User: Here are the sequences of a target enzyme and a nanobody. Where do they meet?

Target, 2-amino-4-hydroxy-6-hydroxymethyldihydropteridine diphosphokinase: MPRVYLGIGSNVAREANIAGALESLRERFAPLTVSPVYESKAVGFDGPSFHNLVVGFDTDLDLLALRGALSEVEHRHGRCLEAPRYAPRPLDLDILLYGNRVFRTNGIEVPRRDILQYAFVLRPLADIAPDLRHPANGRRIADLWRAFDQTAQPLWPLPRARR

Starting nanobody: QVQLVESGGGLVQAGGSLRLSCAASGRTVDIRSMGWFRQAPGKERESVAAINWDIGITHYADSVKGRFTISRDNSKNTVYLQMNSLKPEDTAVYYCAAERKGLNYPYEERIYWGQGTQVTVSS

A model of the two together, with the target as the first chain:
Amino acid sequence: MPRVYLGIGSNVAREANIAGALESLRERFAPLTVSPVYESKAVGFDGPSFHNLVVGFDTDLDLLALRGALSEVEHRHGRCLEAPRYAPRPLDLDILLYGNRVFRTNGIEVPRRDILQYAFVLRPLADIAPDLRHPANGRRIADLWRAFDQTAQPLWPLPRARR
Amino acid sequence: QVQLVESGGGLVQAGGSLRLSCAASGRTVDIRSMGWFRQAPGKERESVAAINWDIGITHYADSVKGRFTISRDNSKNTVYLQMNSLKPEDTAVYYCAAERKGLNYPYEERIYWGQGTQVTVSS
């Protein structure tokens, strides 16, 4: 069963949407490994701040089926182009890693480039998978975090939630 | 970057039909959903129809339900809007839109817009 790591973000009713996302994911992919939650800036630093975390789980789903299942969770928790006018999507779920696969086709990219680019992905991933080696470059996630320019992308840990 | 190219607009008599197409090119791996908006003179832009790219769930504005049908061809990165039983009230510039995937992008950077195509329904 491939091990999946999933990035989660929300900037609208953030606590409720994160809690709802975790409930939905546990229904389909239990057990989950859940990172601490961080507050972070929007990409480009314009806009409301986000809450971000990473979860890990094992699945029998292939990558396309997994993407479909995650799109269903996003749809359940979000507005998109179907709203009367465009509105921010309250929940984003991105596949970061799918086992050891290095793959870019059919609208999927694993390892997701965001792992190496953004503190709001790398830090929570390092919290729950420090010894995991990045499939494309062989480096431990903890070592990638240590080398990351952490001052350029500040993160604010949120108070630890029960559990 | 995603570019959207619309086609199929024009002038049509009330009761007639038109079919709009919108082809996406560029970094299409990041499309979450596509859809159509419209803007009539003196009015705000409004959602018309949308389709989730992965799961095919559709949404329609109440004013067009039963008359308009959105569909997609994922192999061509193209969305279509079949507009039947057109009314003068449907006259507007129609814009294709695509919502991007990606964590932490602000609202204004989540949407790619086409240039728009005029639909005019005469009585």

Expert: The nanobody's CDR3 reaches a pocket lined by target Gly7, Ile8, Asp94 and Phe120. CDR2 lies against the target helix spanning Arg67 to His75, CDR1 approaches target Glu109 and Arg112, and the target's Leu81 to Arg89 loop flanks the site. All structures and binding changes here are computed predictions, not observations.

Numbering is sequential along each chain. Each round edits the template, the best nanobody so far, and the contact partners named belong to the target.

User: What happens with Gly35 to Asp and Leu103 to Gln?

Expert: Predicted affinity is lower. Asp35 adds a salt bridge to target Arg85, and Gln103 hydrogen-bonds to Gly9 and Asn52. However, the pose shifts and Leu103's packing on target Gly7, Asp92 and Asp94 disappears, so the polar gains may not repay the lost fit.

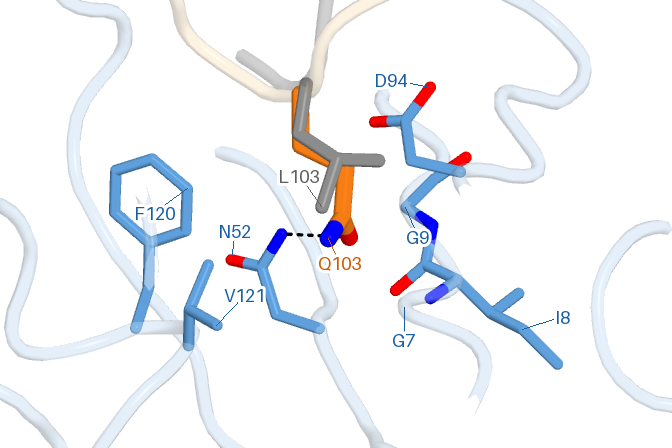
Leu103 to Gln near target Ile8, Gly9 and Asn52, with the old side chain gray, the new orange and target residues blue. Throughout, dashed lines are the polar contacts of just the one model drawn; some don't hold up in repeat predictions, and the text doesn't count them.

User: Glu99 to Ser and Tyr107 to Gln?

Expert: This ranks worse. In CDR3, Ser99 gives up glutamate's salt bridge to target Arg89 and packing on Leu81. Tyr107 lay along target Tyr86, Ala87 and Pro88, whereas glutamine reaches only Pro88. Both edits probably loosen the hold on that loop.

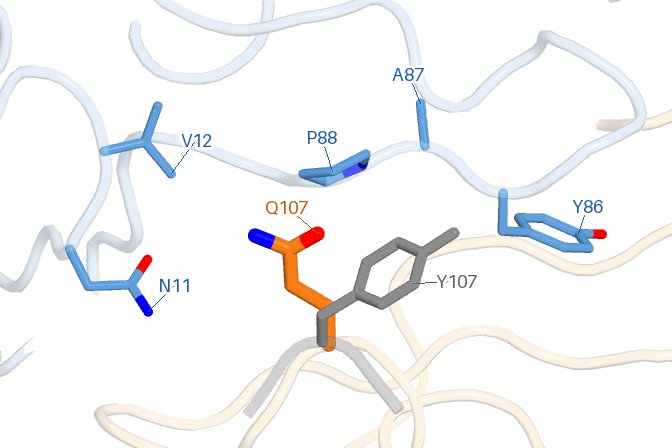
Tyr107 to Gln beside target Tyr86, Ala87 and Pro88.

User: How about His59 to Asn, Glu99 to Leu and Arg110 to Trp?

Expert: Predicted affinity is far lower, and no reliable pose emerges. The edits remove His59's hydrogen bond to target Glu82 and the salt bridges from Glu99 to Arg89 and Arg110 to Asp92. Their effects cannot be separated.

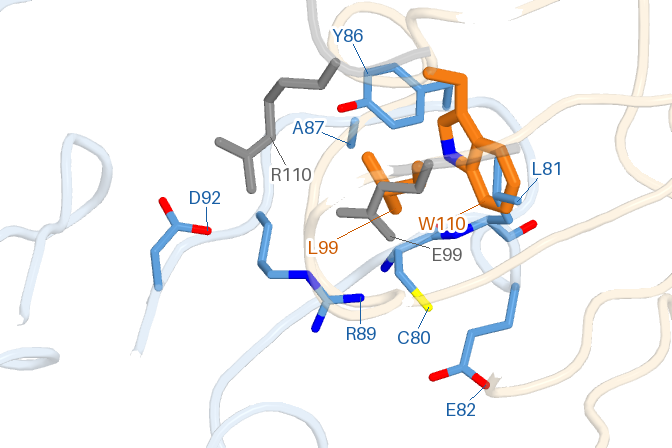
Arg110 to Trp and Glu99 to Leu, overlaid on the template's pose near target Arg89 and Asp92.

User: Leu103 to Gly with Asn104 to Tyr?

Expert: The pair is expected to reduce affinity. Glycine has no side chain to fill the pocket. Tyr104 still rests on target Phe50 and Phe120, but lacks asparagine's hydrogen bonds to Ser40, Lys41, Val43 and Asn52. The pose shifts, perhaps because the CDR3 tip loses its anchorage.

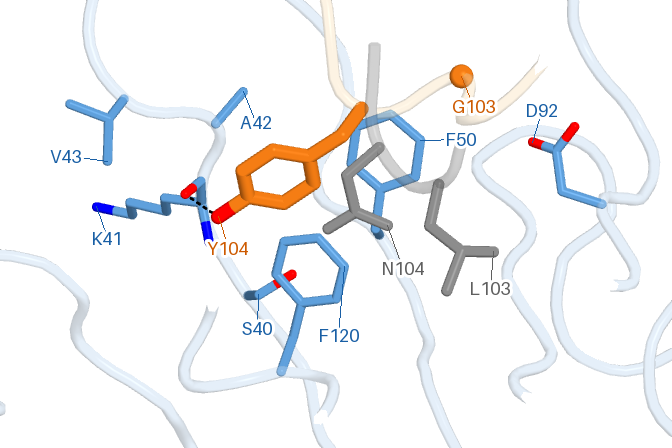
Asn104 to Tyr and Leu103 to Gly near target Phe50, Asp92 and Phe120.

User: And Gly102 to Met plus Tyr107 to Gly?

Expert: That is a poorer predicted binder. Met102 only grazes target Asp92, and the nanobody's Gly107 forms no lasting contact. With the tyrosine's packing gone, along with Leu103's backbone bond to target Asp94, little seems to compensate.

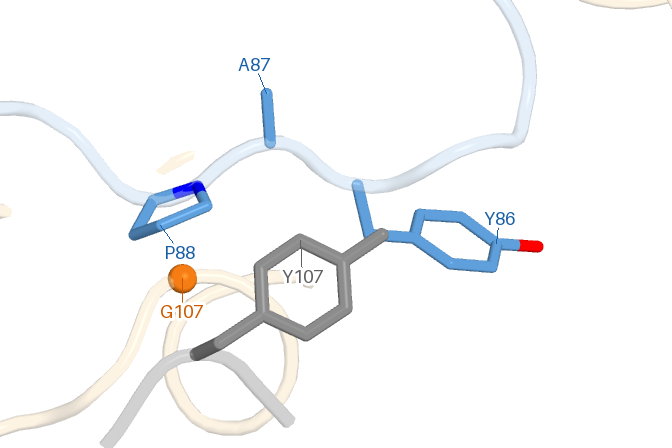
Tyr107 to Gly beside target Tyr86, Ala87 and Pro88.

User: What about Arg32 to Gln and Tyr107 to Asn?

Expert: Predicted affinity is lower. In CDR1, Arg32 formed salt bridges with target Glu74, Asp92 and Asp94; glutamine instead hydrogen-bonds to Glu74 and Arg79. Asn107 trades the tyrosine's contacts for target Arg85 and Arg89. A neutral residue at 32 plausibly suits this acidic cluster less well.

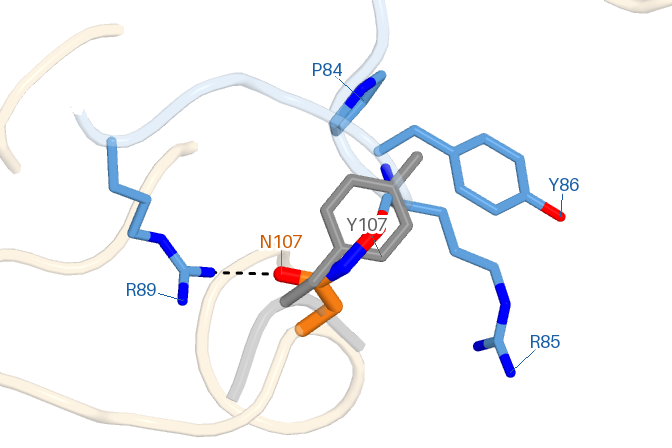
Tyr107 to Asn near target Arg85 and Arg89, with the template overlaid on the new pose.

User: Asn104 to Arg, Tyr107 to Gly and Ile111 to Leu?

Expert: The variant ranks worse. Arg104 loses the asparagine's hydrogen bonds and only brushes target Phe50 and Phe120, suggesting a poor fit in this niche. The other edits both give up packing on target Tyr86.

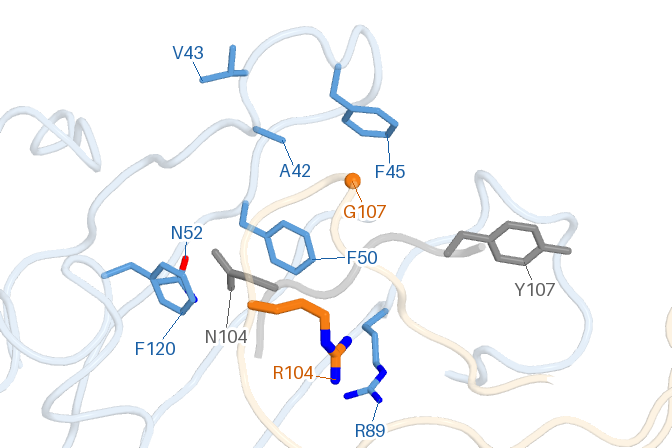
Asn104 to Arg and Tyr107 to Gly near target Ala42, Phe50 and Phe120.

User: Ile57 to Val, Leu103 to Phe and Asn104 to Thr?

Expert: These are expected to reduce affinity. Val57 keeps its contact with target His75, and Phe103 occupies the pocket, reaching Val121. Thr104 retains only packing on target Phe50, so the lost hydrogen bonds are a likely cost, though no edit is isolated.

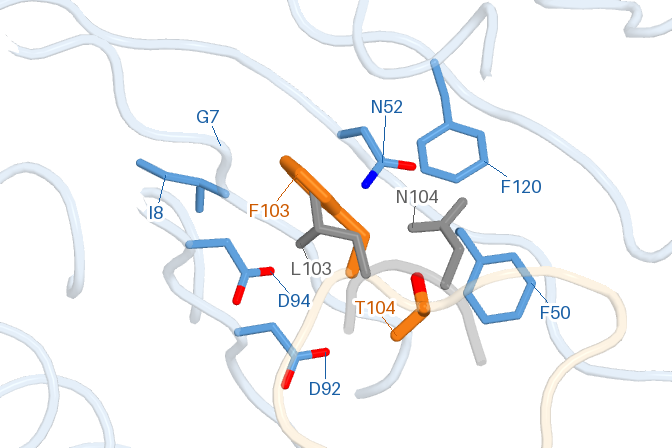
Leu103 to Phe and Asn104 to Thr near target Ile8, Phe50 and Phe120.

User: Gly102 to Ala and Pro106 to Arg?

Expert: Predicted affinity is essentially unchanged. Ala102, like glycine, has only glancing contacts. Arg106 gives up proline's packing on target Ala42 and skims Asp46 and Gly47. A new salt bridge from the nanobody's Lys101 to target Glu74 may offset the losses. The template stays.

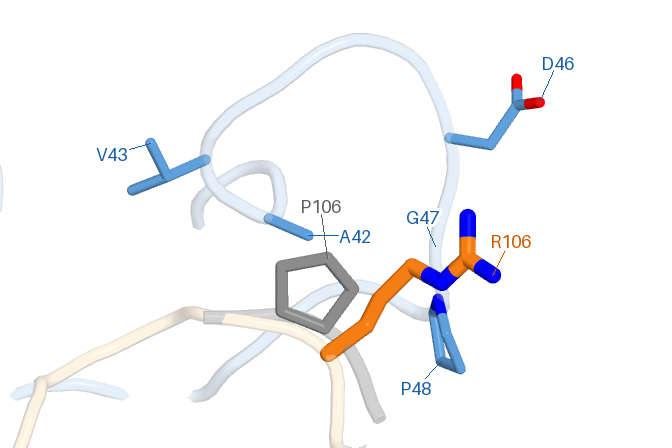
Pro106 to Arg near target Ala42, Asp46 and Gly47.

User: Asp54 to Asn, Tyr105 to Pro and Tyr107 to Gly?

Expert: It ranks about the same and is not adopted. Asn54 loses the salt bridge to target Arg67 but still hydrogen-bonds to Ser71. Pro105 hardly reaches target Val43, which now makes a backbone bond with the nanobody's Gly107, while Lys101 pairs with target Asp94. Such rearrangement can apparently make up for losing Tyr107.

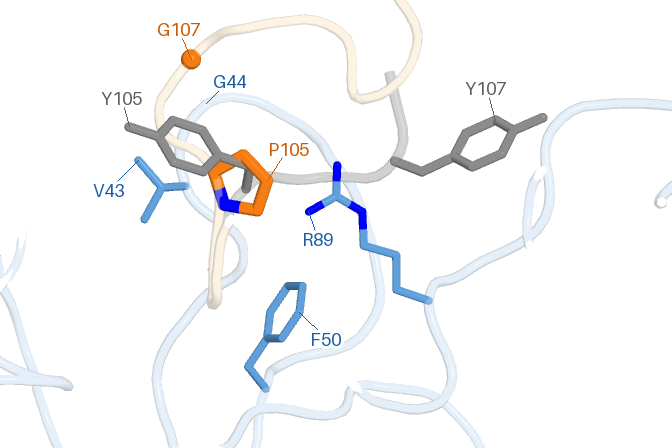
Tyr107 to Gly and Tyr105 to Pro near target Val43, with the template overlaid on the new pose.

User: His59 to Met, Glu99 to Tyr and Arg110 to Tyr?

Expert: This is a much poorer predicted binder, with no dependable pose. The side chains that engaged target Glu82, Arg89 and Asp92 are again replaced together, and there are no new contacts to interpret.

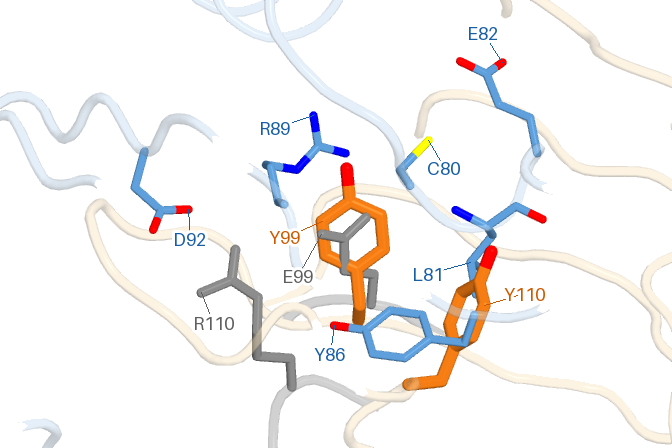
Arg110 to Tyr and Glu99 to Tyr, overlaid on the template's pose near target Arg89 and Asp92.

User: Glu99 to Trp, Asn104 to Tyr and Tyr105 to Met?

Expert: It ranks far worse, and its placement is uncertain. Glu99's salt bridge, Asn104's hydrogen-bonding amide and Tyr105's ring against target Val43 all go. Every variant replacing Glu99 has ranked worse, hinting that its charge suits this arginine-rich loop.

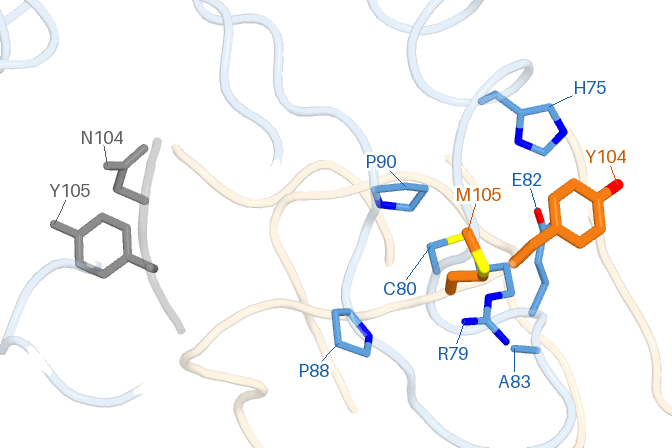
Asn104 to Tyr and Tyr105 to Met, overlaid on the template's pose, with target Arg79, Glu82 and Pro88 drawn.

User: Arg27 to Tyr, His59 to Tyr and Arg110 to Tyr?

Expert: These are expected to enhance affinity, and all three enter the template. Arg27 paired with target Glu109 but sat near the like charges of Arg104 and Arg113. Tyrosine packs on all three and hydrogen-bonds to Glu109 and Arg113. As the pose shifts, Tyr59 covers target Leu81 and Glu82, and Tyr110 meets Pro84, giving up both a salt bridge to Asp92 and an unfavorable neighbor in Arg89. Less repulsion and more packing may explain the gain.

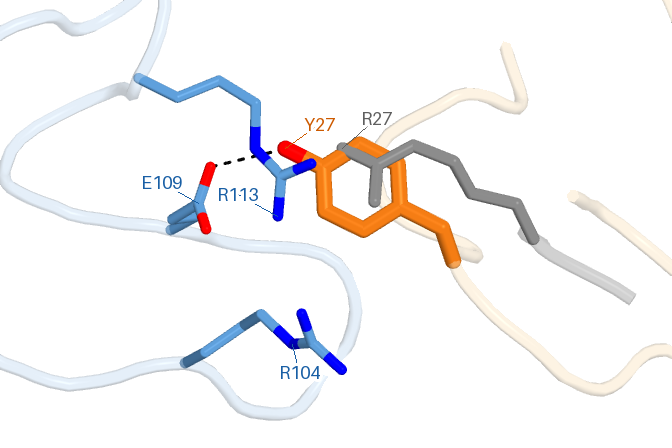
Arg27 to Tyr among target Arg104, Glu109 and Arg113.

User: What do Tyr59 to Met and Pro106 to Val do?

Expert: Predicted affinity is much lower. Met59 keeps target Glu82 but loses Leu81. In this template, Pro106 packs on target Ala42 and Gly47 and makes a backbone bond to Asn11; valine meets only Phe45. Lys101's salt bridge to target Asp94 also goes, suggesting a wider disturbance of CDR3.

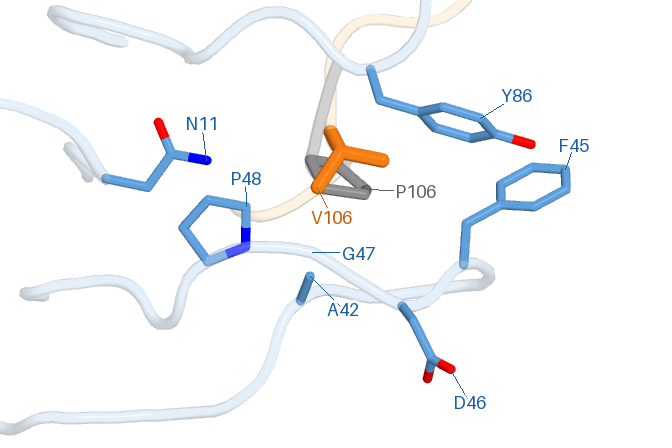
Pro106 to Val near target Asn11, Ala42 and Phe45.

User: Tyr27 to Asn, Arg100 to Lys and Tyr107 to Ile?

Expert: That ranks far worse, and the pose moves. Asn27 and Lys100 hold no persistent contacts, forfeiting Tyr27's packing and Arg100's backbone bond to target Arg89. Ile107 touches just Arg89, where tyrosine spanned target Gly47, Pro48, Tyr86 and Ala87. Both CDR1 and CDR3 seem to lose their grip.

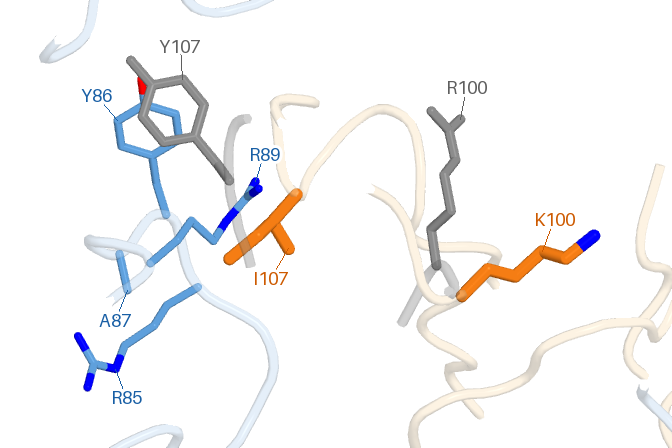
Tyr107 to Ile and Arg100 to Lys near target Tyr86 and Arg89, with the template overlaid on the new pose.

User: Tyr27 to Leu and Tyr110 to Trp?

Expert: This is a better predicted binder and becomes the template. Leu27 leaves the tyrosine's partners, packs on target Asn106 and makes backbone bonds with Asn106 and Gly107. The nanobody's Thr28 now packs on target Arg104, and Asp30 engages Arg67 and Glu109. Trp110 loses target Pro84 and has no steady partner, so the contacts point to a reseated CDR1 but leave tryptophan's role unexplained.

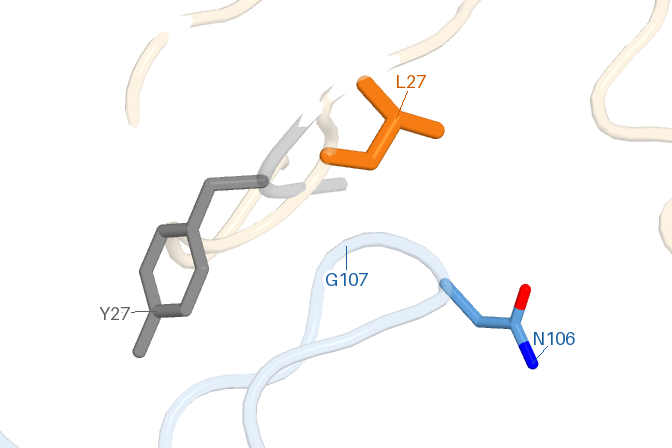
Tyr27 to Leu beside target Asn106 and Gly107, with the template overlaid on the new pose.

User: Leu27 to Ala and Asp30 to Thr?

Expert: These are expected to reduce affinity sharply. Ala27 loses its hold on the target's Asn106 loop, and neutral Thr30 cannot keep aspartate's salt bridges to Arg67 and Arg112. Neighboring Thr28 and Ile31 also lose contacts, as though CDR1 peels away.

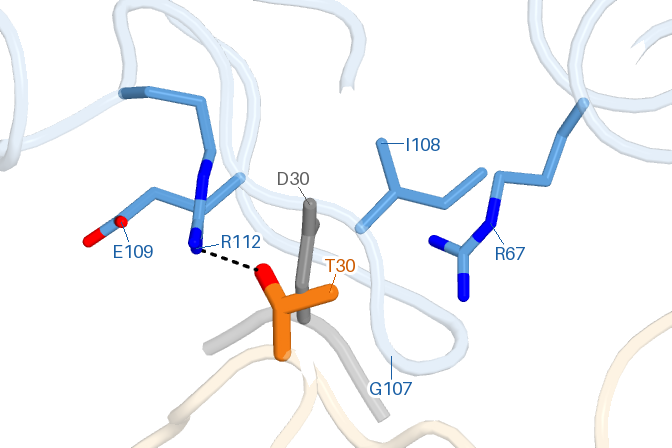
Asp30 to Thr near target Arg67, Glu109 and Arg112.

User: Which design is best overall?

Expert: The one carrying Arg27 to Leu, His59 to Tyr and Arg110 to Trp. Its predicted affinity is far higher than the start's, and its interface is modelled with confidence.

Final nanobody: QVQLVESGGGLVQAGGSLRLSCAASGLTVDIRSMGWFRQAPGKERESVAAINWDIGITYYADSVKGRFTISRDNSKNTVYLQMNSLKPEDTAVYYCAAERKGLNYPYEEWIYWGQGTQVTVSS

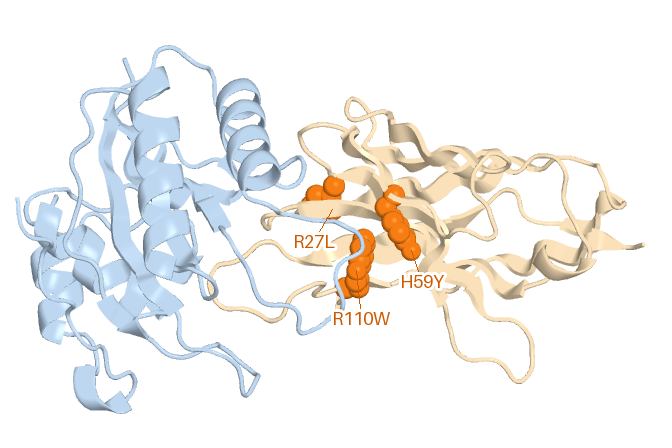
The final complex, with the target pale blue, the nanobody pale orange and changed side chains as orange spheres.

User: What does this target want from a binder?

Expert: The predictions favor Leu103 in the pocket and Asn104's compact amide hydrogen-bonding to target Ser40 and Asn52. They favor complementary charges: nanobody Arg32 and Lys101 at the acidic cluster around target Glu74, Asp30 against Arg67 and Arg112, and Glu99 facing the basic loop, finally at Arg79.

They also favor a sizable uncharged residue at nanobody position 27, tyrosine at 59 over target Leu81, and usually tyrosine at 107. An aromatic at 110 appears in both improvements but also in two large setbacks, so its value depends on context.

The predictions argue against shrinking position 27, replacing Glu99 or Asn104, and stripping side chains from the CDR3 tip. Because edits always come in groups, each preference remains an inference.